Interviewer: The target is a glutaredoxin domain-containing protein, and the binder is an 88-residue minibinder.

The target sequence is: MKVKIYGRTTGCNFCDTAKAICENNSFEMDFIDVVSEGIDGAKLSEICGEPVRQVPQIFVNDEYVPGGCTGFVNGLKEGRWN

The starting binder is: SNKYRNFSVEELVSGIDEKLEKVKKKHPEYAKMVYKTRSYVLKAVKEKKIKLQIKALILLVKFVDKDPLISEALDIALRLLDIMEAEN

Where do they meet?

Designer: On a mostly helical surface formed by two stretches of the target, roughly N13 to N25 and C69 to K77. It mixes nonpolar residues, including F14, I21 and V73, with polar ones such as N13, N24 and K77. The binder faces it with helices 3 and 4. All structures and binding outcomes here are predictions, with no measurements behind them. Each mutant is compared with the template, meaning the best design so far.

Interviewer: What happens with K51→Y and L57→S together, on binder helix 3?

Designer: The pair is predicted to destabilize the complex. In the template, K51 has no steady partner and L57 only grazes the target's T17. The mutant cannot be placed reliably on the target, so its contacts are unknown. Losing a positive charge or a nonpolar side chain could matter, but the two effects cannot be separated.

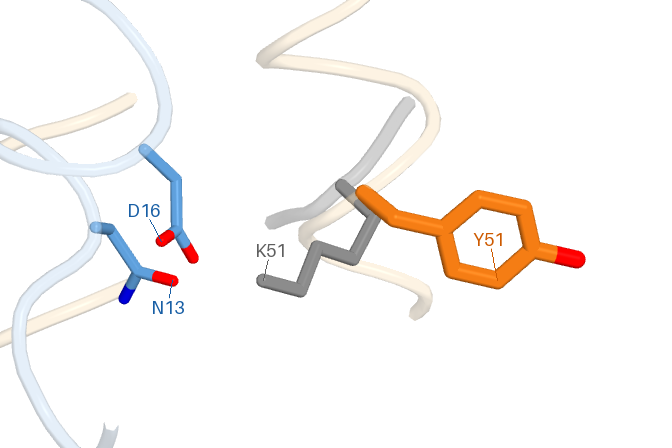
Binder edit K51→Y, with the old side chain in gray, the new one in orange, and target residues N13 and D16 in blue. The close-ups each come from a single predicted structure, whose polar contacts are dashed; the text follows the consensus of the predictions, so the two can differ.

Interviewer: And N88→Y, at the end of the binder chain?

Designer: That mutant scores about level with the template and is not kept. Neither asparagine nor tyrosine makes a lasting target contact from this loop position, so the ring apparently has nothing to work with.

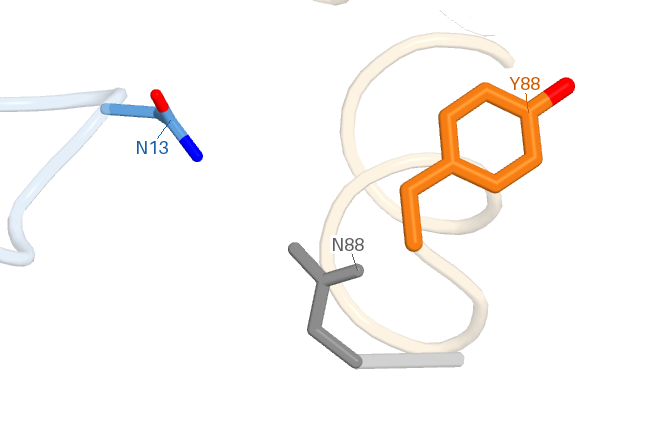
Binder edit N88→Y, shown with target residue N13.

Interviewer: What does L57→K do on its own?

Designer: It is expected to reduce affinity sharply. Leucine's light touch on the target's T17 hardly explains so large a loss, and the mutant has no dependable binding geometry to inspect. Perhaps leucine supports helix 3 in partly buried surroundings where a charge is costly.

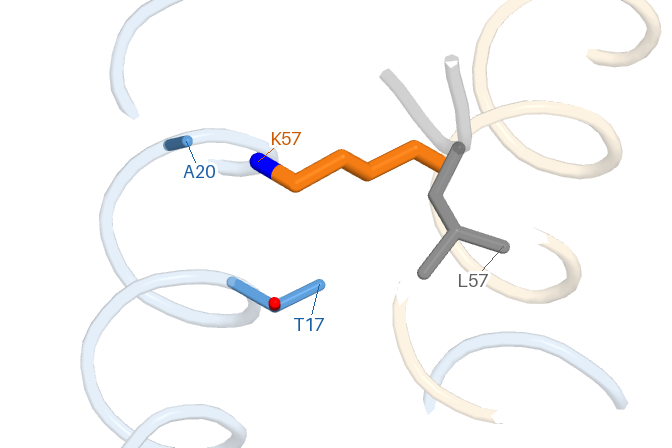
Binder edit L57→K beside target residues T17 and A20.

Interviewer: How about L78→R, on binder helix 4?

Designer: The modelled interface deteriorates badly. L78 rests against the target's V73, a match of two nonpolar side chains, whereas the arginine mutant finds no convincing placement. A likely reason is that arginine's charged group would have to shed water against a greasy surface that offers little in return.

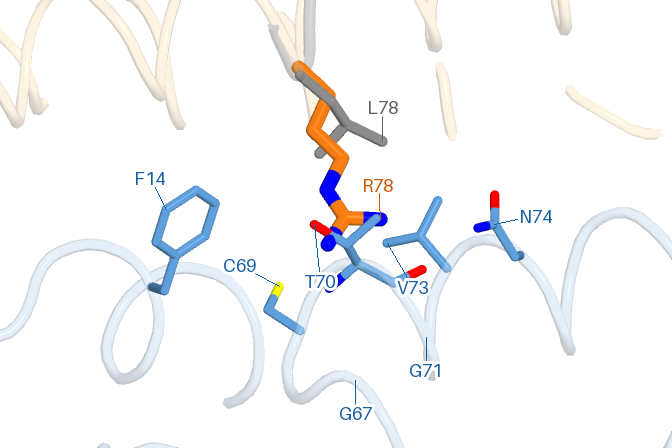
Binder edit L78→R, overlaid on the template's pose, with target residues including F14, C69, T70 and V73.

Interviewer: What about combining I58→T on helix 3 with D75→S on helix 4?

Designer: That scores below the template. Binder I58 lies against the target's A20 and N24, and binder D75 forms a salt bridge with the target's K77. Threonine offers less nonpolar surface, and serine has no charge to pair with lysine. Either could account for the drop, and the mutant's own contacts are uncertain.

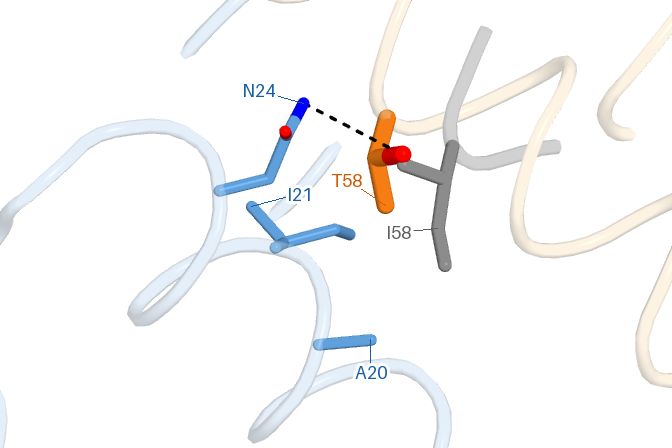
Binder edit I58→T with target residues A20, I21 and N24.

Interviewer: How does S71→W, on helix 4, fare?

Designer: It is predicted to destabilize the complex. The binder's small serine hydrogen-bonds to the target's K77, and with tryptophan no clear bound arrangement emerges. The edit removes the hydroxyl and adds a large double ring, so a lost bond and crowding are both plausible causes.

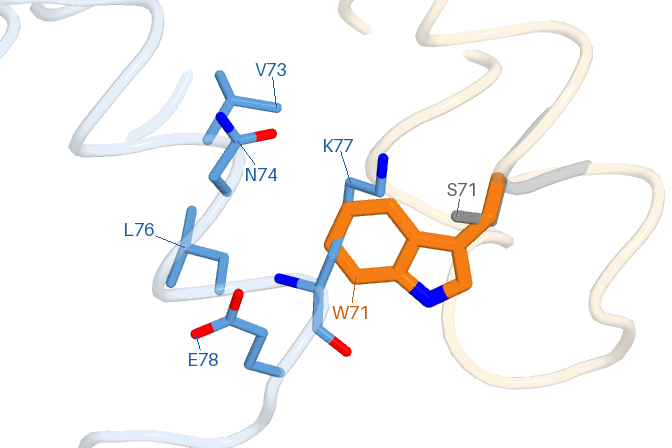
Binder edit S71→W, overlaid on the template's pose, with target residues including V73, L76 and K77.

Interviewer: And L74→E, a turn further along?

Designer: Affinity is expected to fall. Binder L74 sits against the target's V73 and K77, while the glutamate mutant cannot be positioned with confidence. An acid near a lysine may look attractive, but much of lysine is a hydrocarbon stem, and this position probably needs to cover that stem.

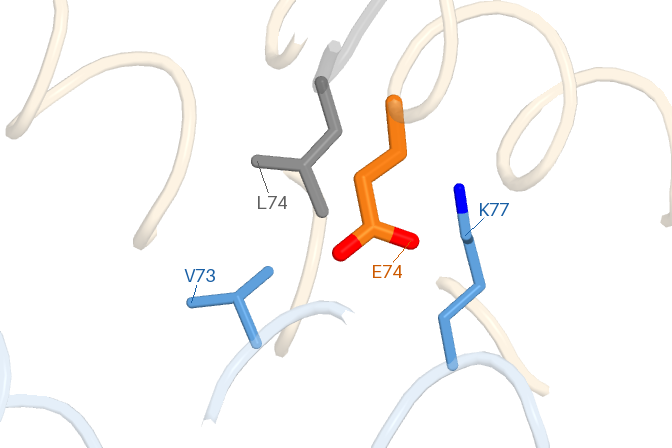
Binder edit L74→E with target residues V73 and K77.

Interviewer: What comes of I50→Y with V61→N, both on helix 3?

Designer: The modelled interface deteriorates. In the template, I50 leans on the target's N13 and V61 on its I21; where the replacements would sit is unresolved. Tyrosine adds bulk and asparagine brings a polar amide to a nonpolar contact, but neither can be singled out.

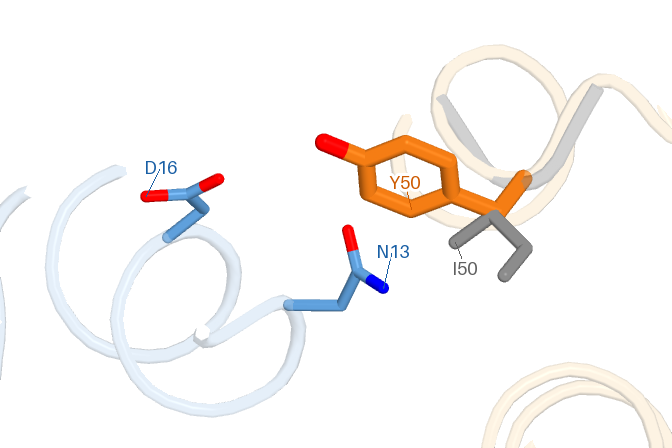
Binder edit I50→Y, overlaid on the template's pose, with target residues N13 and D16.

Interviewer: What about E85→W, near the end of helix 4?

Designer: Predicted affinity is essentially unchanged, so the template stays. Glutamate brushes the target's N13 and F14, and tryptophan makes fuller contact with its C12 and N13. Extra contact evidently does not guarantee a gain, possibly because much of the ring remains exposed.

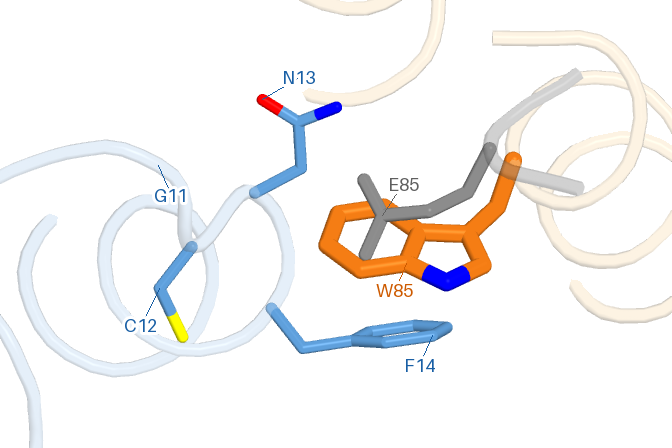
Binder edit E85→W with target residues G11, C12, N13 and F14.

Interviewer: And D75→M together with E85→K?

Designer: This mutant scores below the template, which is still the starting design. Methionine cannot keep the salt bridge from binder D75 to the target's K77, and lysine reverses the charge beside the target's N13 and F14. With no trustworthy model of the new contacts, the cost could lie with either edit or both.

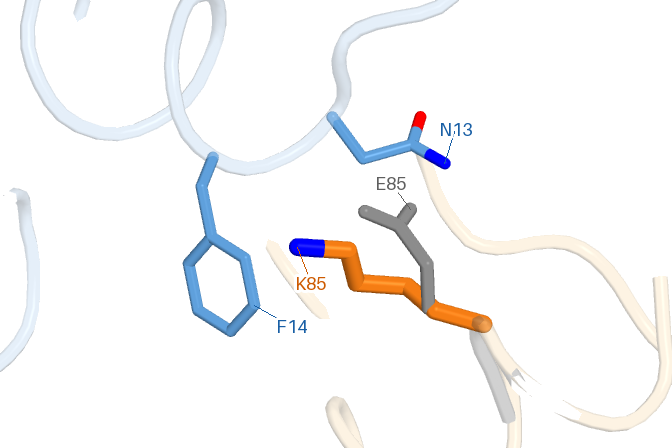
Binder edit E85→K, overlaid on the template's pose, with target residues N13 and F14.

Interviewer: What does D65→N do, in the loop between helices 3 and 4?

Designer: It is predicted to stabilize the complex, and this mutant becomes the template. Aspartate has no consistent target contact, while asparagine lightly touches the target's L76 and K77. The two are similar in size, so removing the charge may let the loop settle closer to the target's leucine, though such faint contacts are thin evidence.

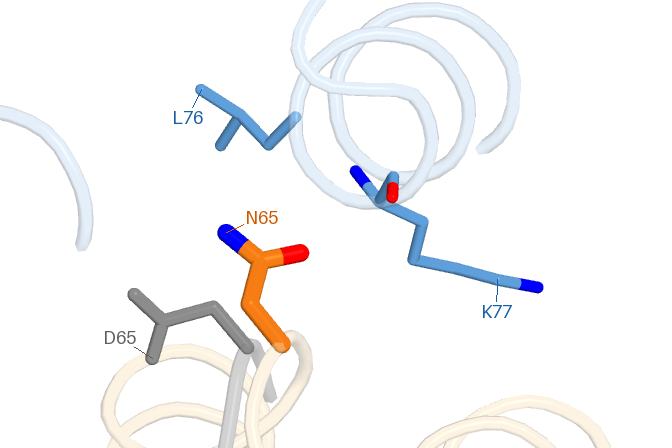
Binder edit D65→N with target residues L76 and K77.

Interviewer: With N65 in place, how does V61→Y compare?

Designer: It scores below the new template. Valine contacts the target's I21, and tyrosine keeps that contact while also reaching the target's L76, so the contacts alone do not explain the loss. The ring may fit awkwardly or bury its hydroxyl. A preference for something small and nonpolar would also agree with the earlier pair containing V61→N.

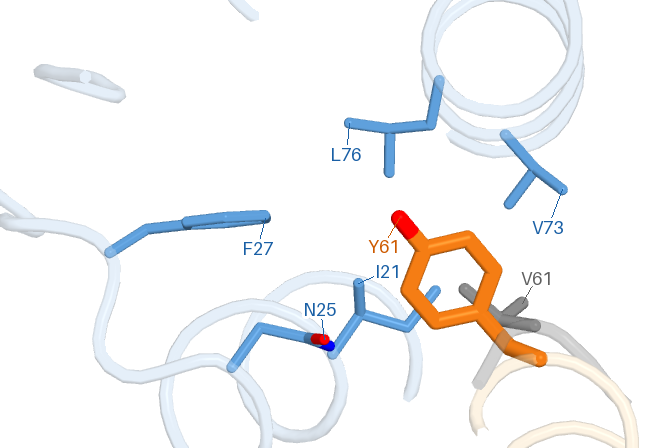
Binder edit V61→Y with target residues including I21, V73 and L76.

Interviewer: And L74→I?

Designer: The modelled interface improves, and the edit is carried forward alongside N65. Leucine meets the target's V73 and K77, whereas isoleucine meets only K77, so the gain is not a matter of more partners. Isoleucine is just as nonpolar but branches nearer the backbone, a shape that may fit better along the lysine's stem.

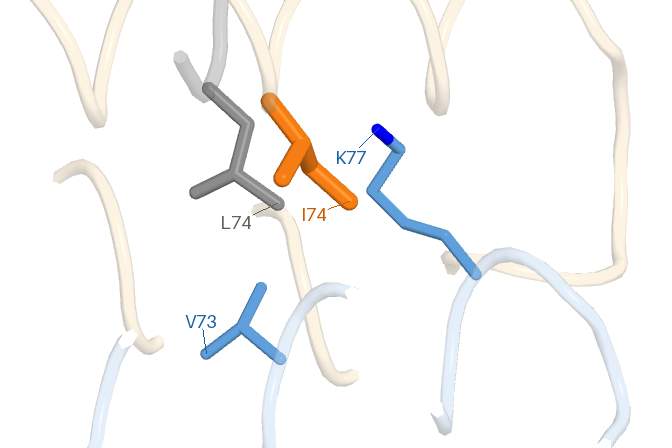
Binder edit L74→I with target residues V73 and K77.

Interviewer: What is the effect of E85→D?

Designer: It is expected to enhance affinity greatly, and D85 joins the template. Just before this edit, binder E85 lies against the target's N13 and hydrogen-bonds to it. Aspartate keeps a hydrogen bond to N13 and rests against the target's F14. Being one carbon shorter, it may hold that bond with less flexibility to give up. Since tryptophan made little difference here, precise reach seems to count for more than bulk.

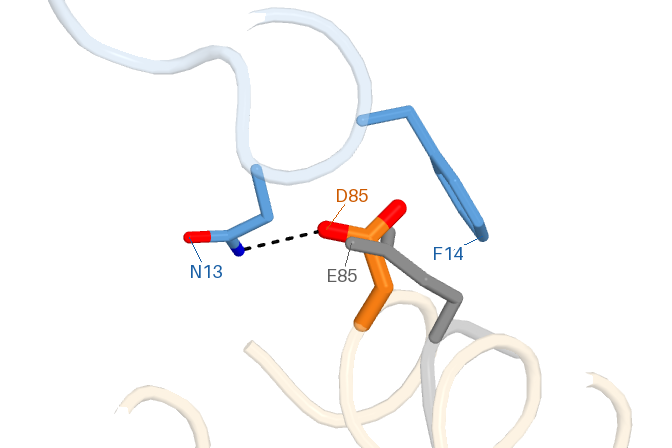
Binder edit E85→D with target residues N13 and F14.

Interviewer: How does this template respond to I74→E?

Designer: The edit is predicted to destabilize the complex severely. Isoleucine lies along the target's K77, and with glutamate the binder has no well-defined placement. Glutamate has now lost to both leucine and isoleucine here, which strengthens the inference that this position needs a nonpolar side chain despite the positive charge nearby.

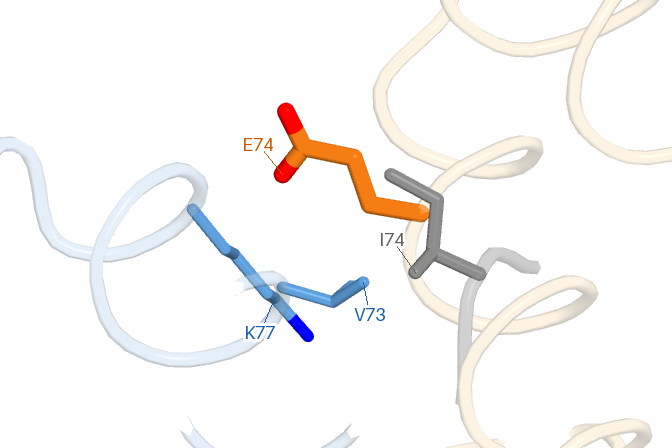
Binder edit I74→E with target residues V73 and K77.

Interviewer: What about V64→E, in the binder's loop?

Designer: It scores far below the template. Both valine and glutamate sit against the target's K77, so no lost partner explains it. Glutamate shows no salt bridge to that lysine, however, and may pay for partly burying its charge without compensation.

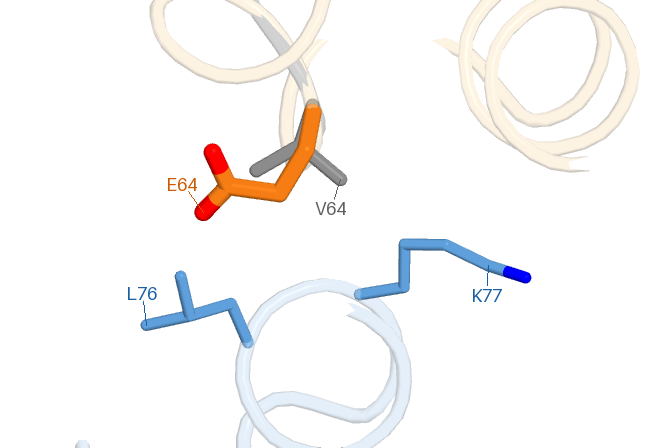
Binder edit V64→E with target residues L76 and K77.

Interviewer: And I50→K paired with D75→T?

Designer: The pair is expected to reduce affinity substantially. It puts a charge where binder I50 meets the target's N13 and removes the acid that pairs with the target's K77. The resulting geometry is too uncertain to read. Every mutant lacking D75 has fared worse, which suggests the salt bridge matters, but each also carries a second edit.

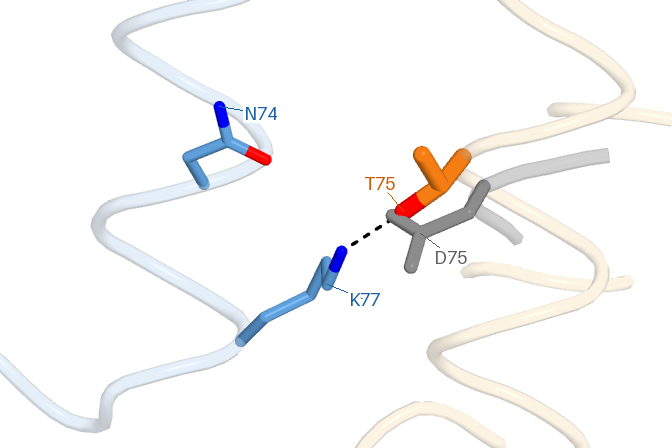
Binder edit D75→T with target residues N74 and K77.

Interviewer: What happens with K62→R, on helix 3?

Designer: The modelled interface is about as good as before, and lysine is retained. K62 skims the target's N24 and N25, while arginine settles more fully against N24. Both are long and positively charged, and this position seems indifferent to the swap.

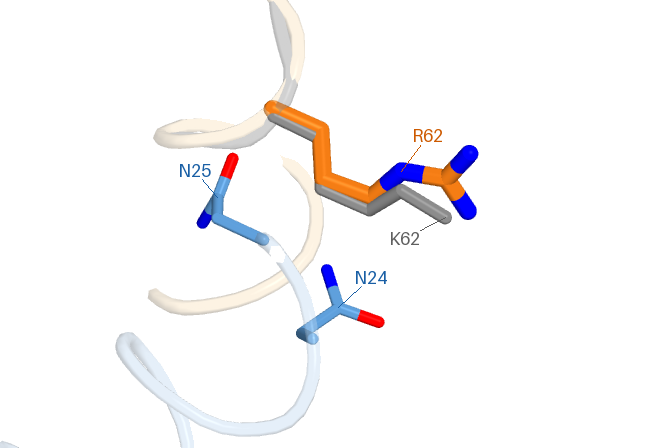
Binder edit K62→R with target residues N24 and N25.

Interviewer: How about L78→Y with D82→E, both on helix 4?

Designer: Together they are predicted to stabilize the complex, and both are kept. Where leucine meets only the target's V73, tyrosine spreads across its F14, C69, T70 and V73, and hydrogen-bonds to both the backbone and side chain of T70. Binder E82 rests on the target's F14, which the shorter aspartate scarcely reaches. Unlike arginine at position 78, tyrosine offers an uncharged ring with a polar tip, which plausibly suits this patch. Still, neither edit appears alone, so the credit belongs to the pair.

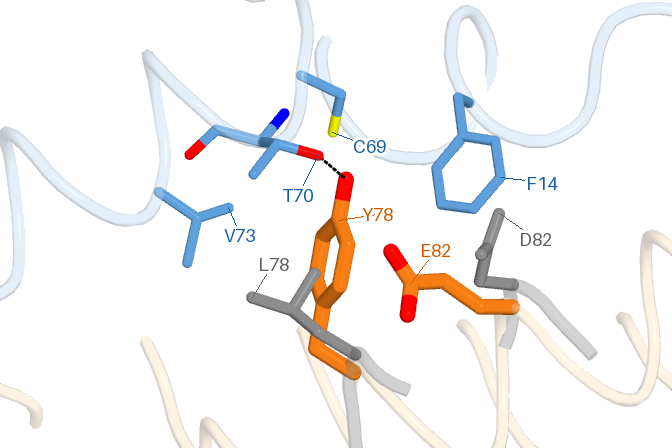
Binder edits L78→Y and D82→E with target residues F14, C69, T70 and V73.

Interviewer: Which design comes out best overall?

Designer: That last mutant, carrying D65→N, L74→I, L78→Y, D82→E and E85→D. It scores far above the start, and its interface is predicted with confidence.

Its sequence is: SNKYRNFSVEELVSGIDEKLEKVKKKHPEYAKMVYKTRSYVLKAVKEKKIKLQIKALILLVKFVNKDPLISEAIDIAYRLLEIMDAEN

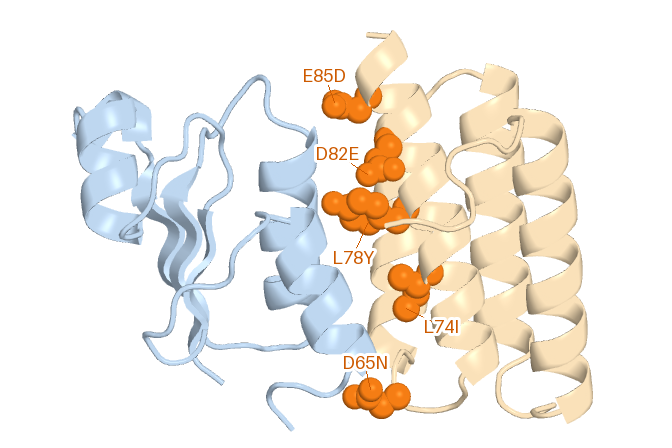
The whole final complex, with the target in pale blue, the binder in pale orange, and side chains that differ from the start as orange spheres.

Interviewer: So what does this target want from a binder?

Designer: The predictions favor a nonpolar ridge on binder helix 3, with I50, I54, I58 and a compact V61 running along the target's N13, T17, A20 and I21. Beside it, binder K51 forms a salt bridge with the target's D16 in the final model. Around the target's K77, they favor branched nonpolar residues at binder positions 64 and 74, a neutral amide at 65, and probably an acid at 75. Further along helix 4, they favor Y78 and E82 as a pair covering the target's F14 and T70 patch, and a short acid at 85 to hydrogen-bond with the target's N13.

They disfavor lysine at binder position 57, arginine at 78, glutamate at 64 or 74, and large rings at 61 or 71. In these models, a nearby opposite charge does not justify giving up a nonpolar contact, and a side chain's fit appears to matter more than how much of the target it reaches.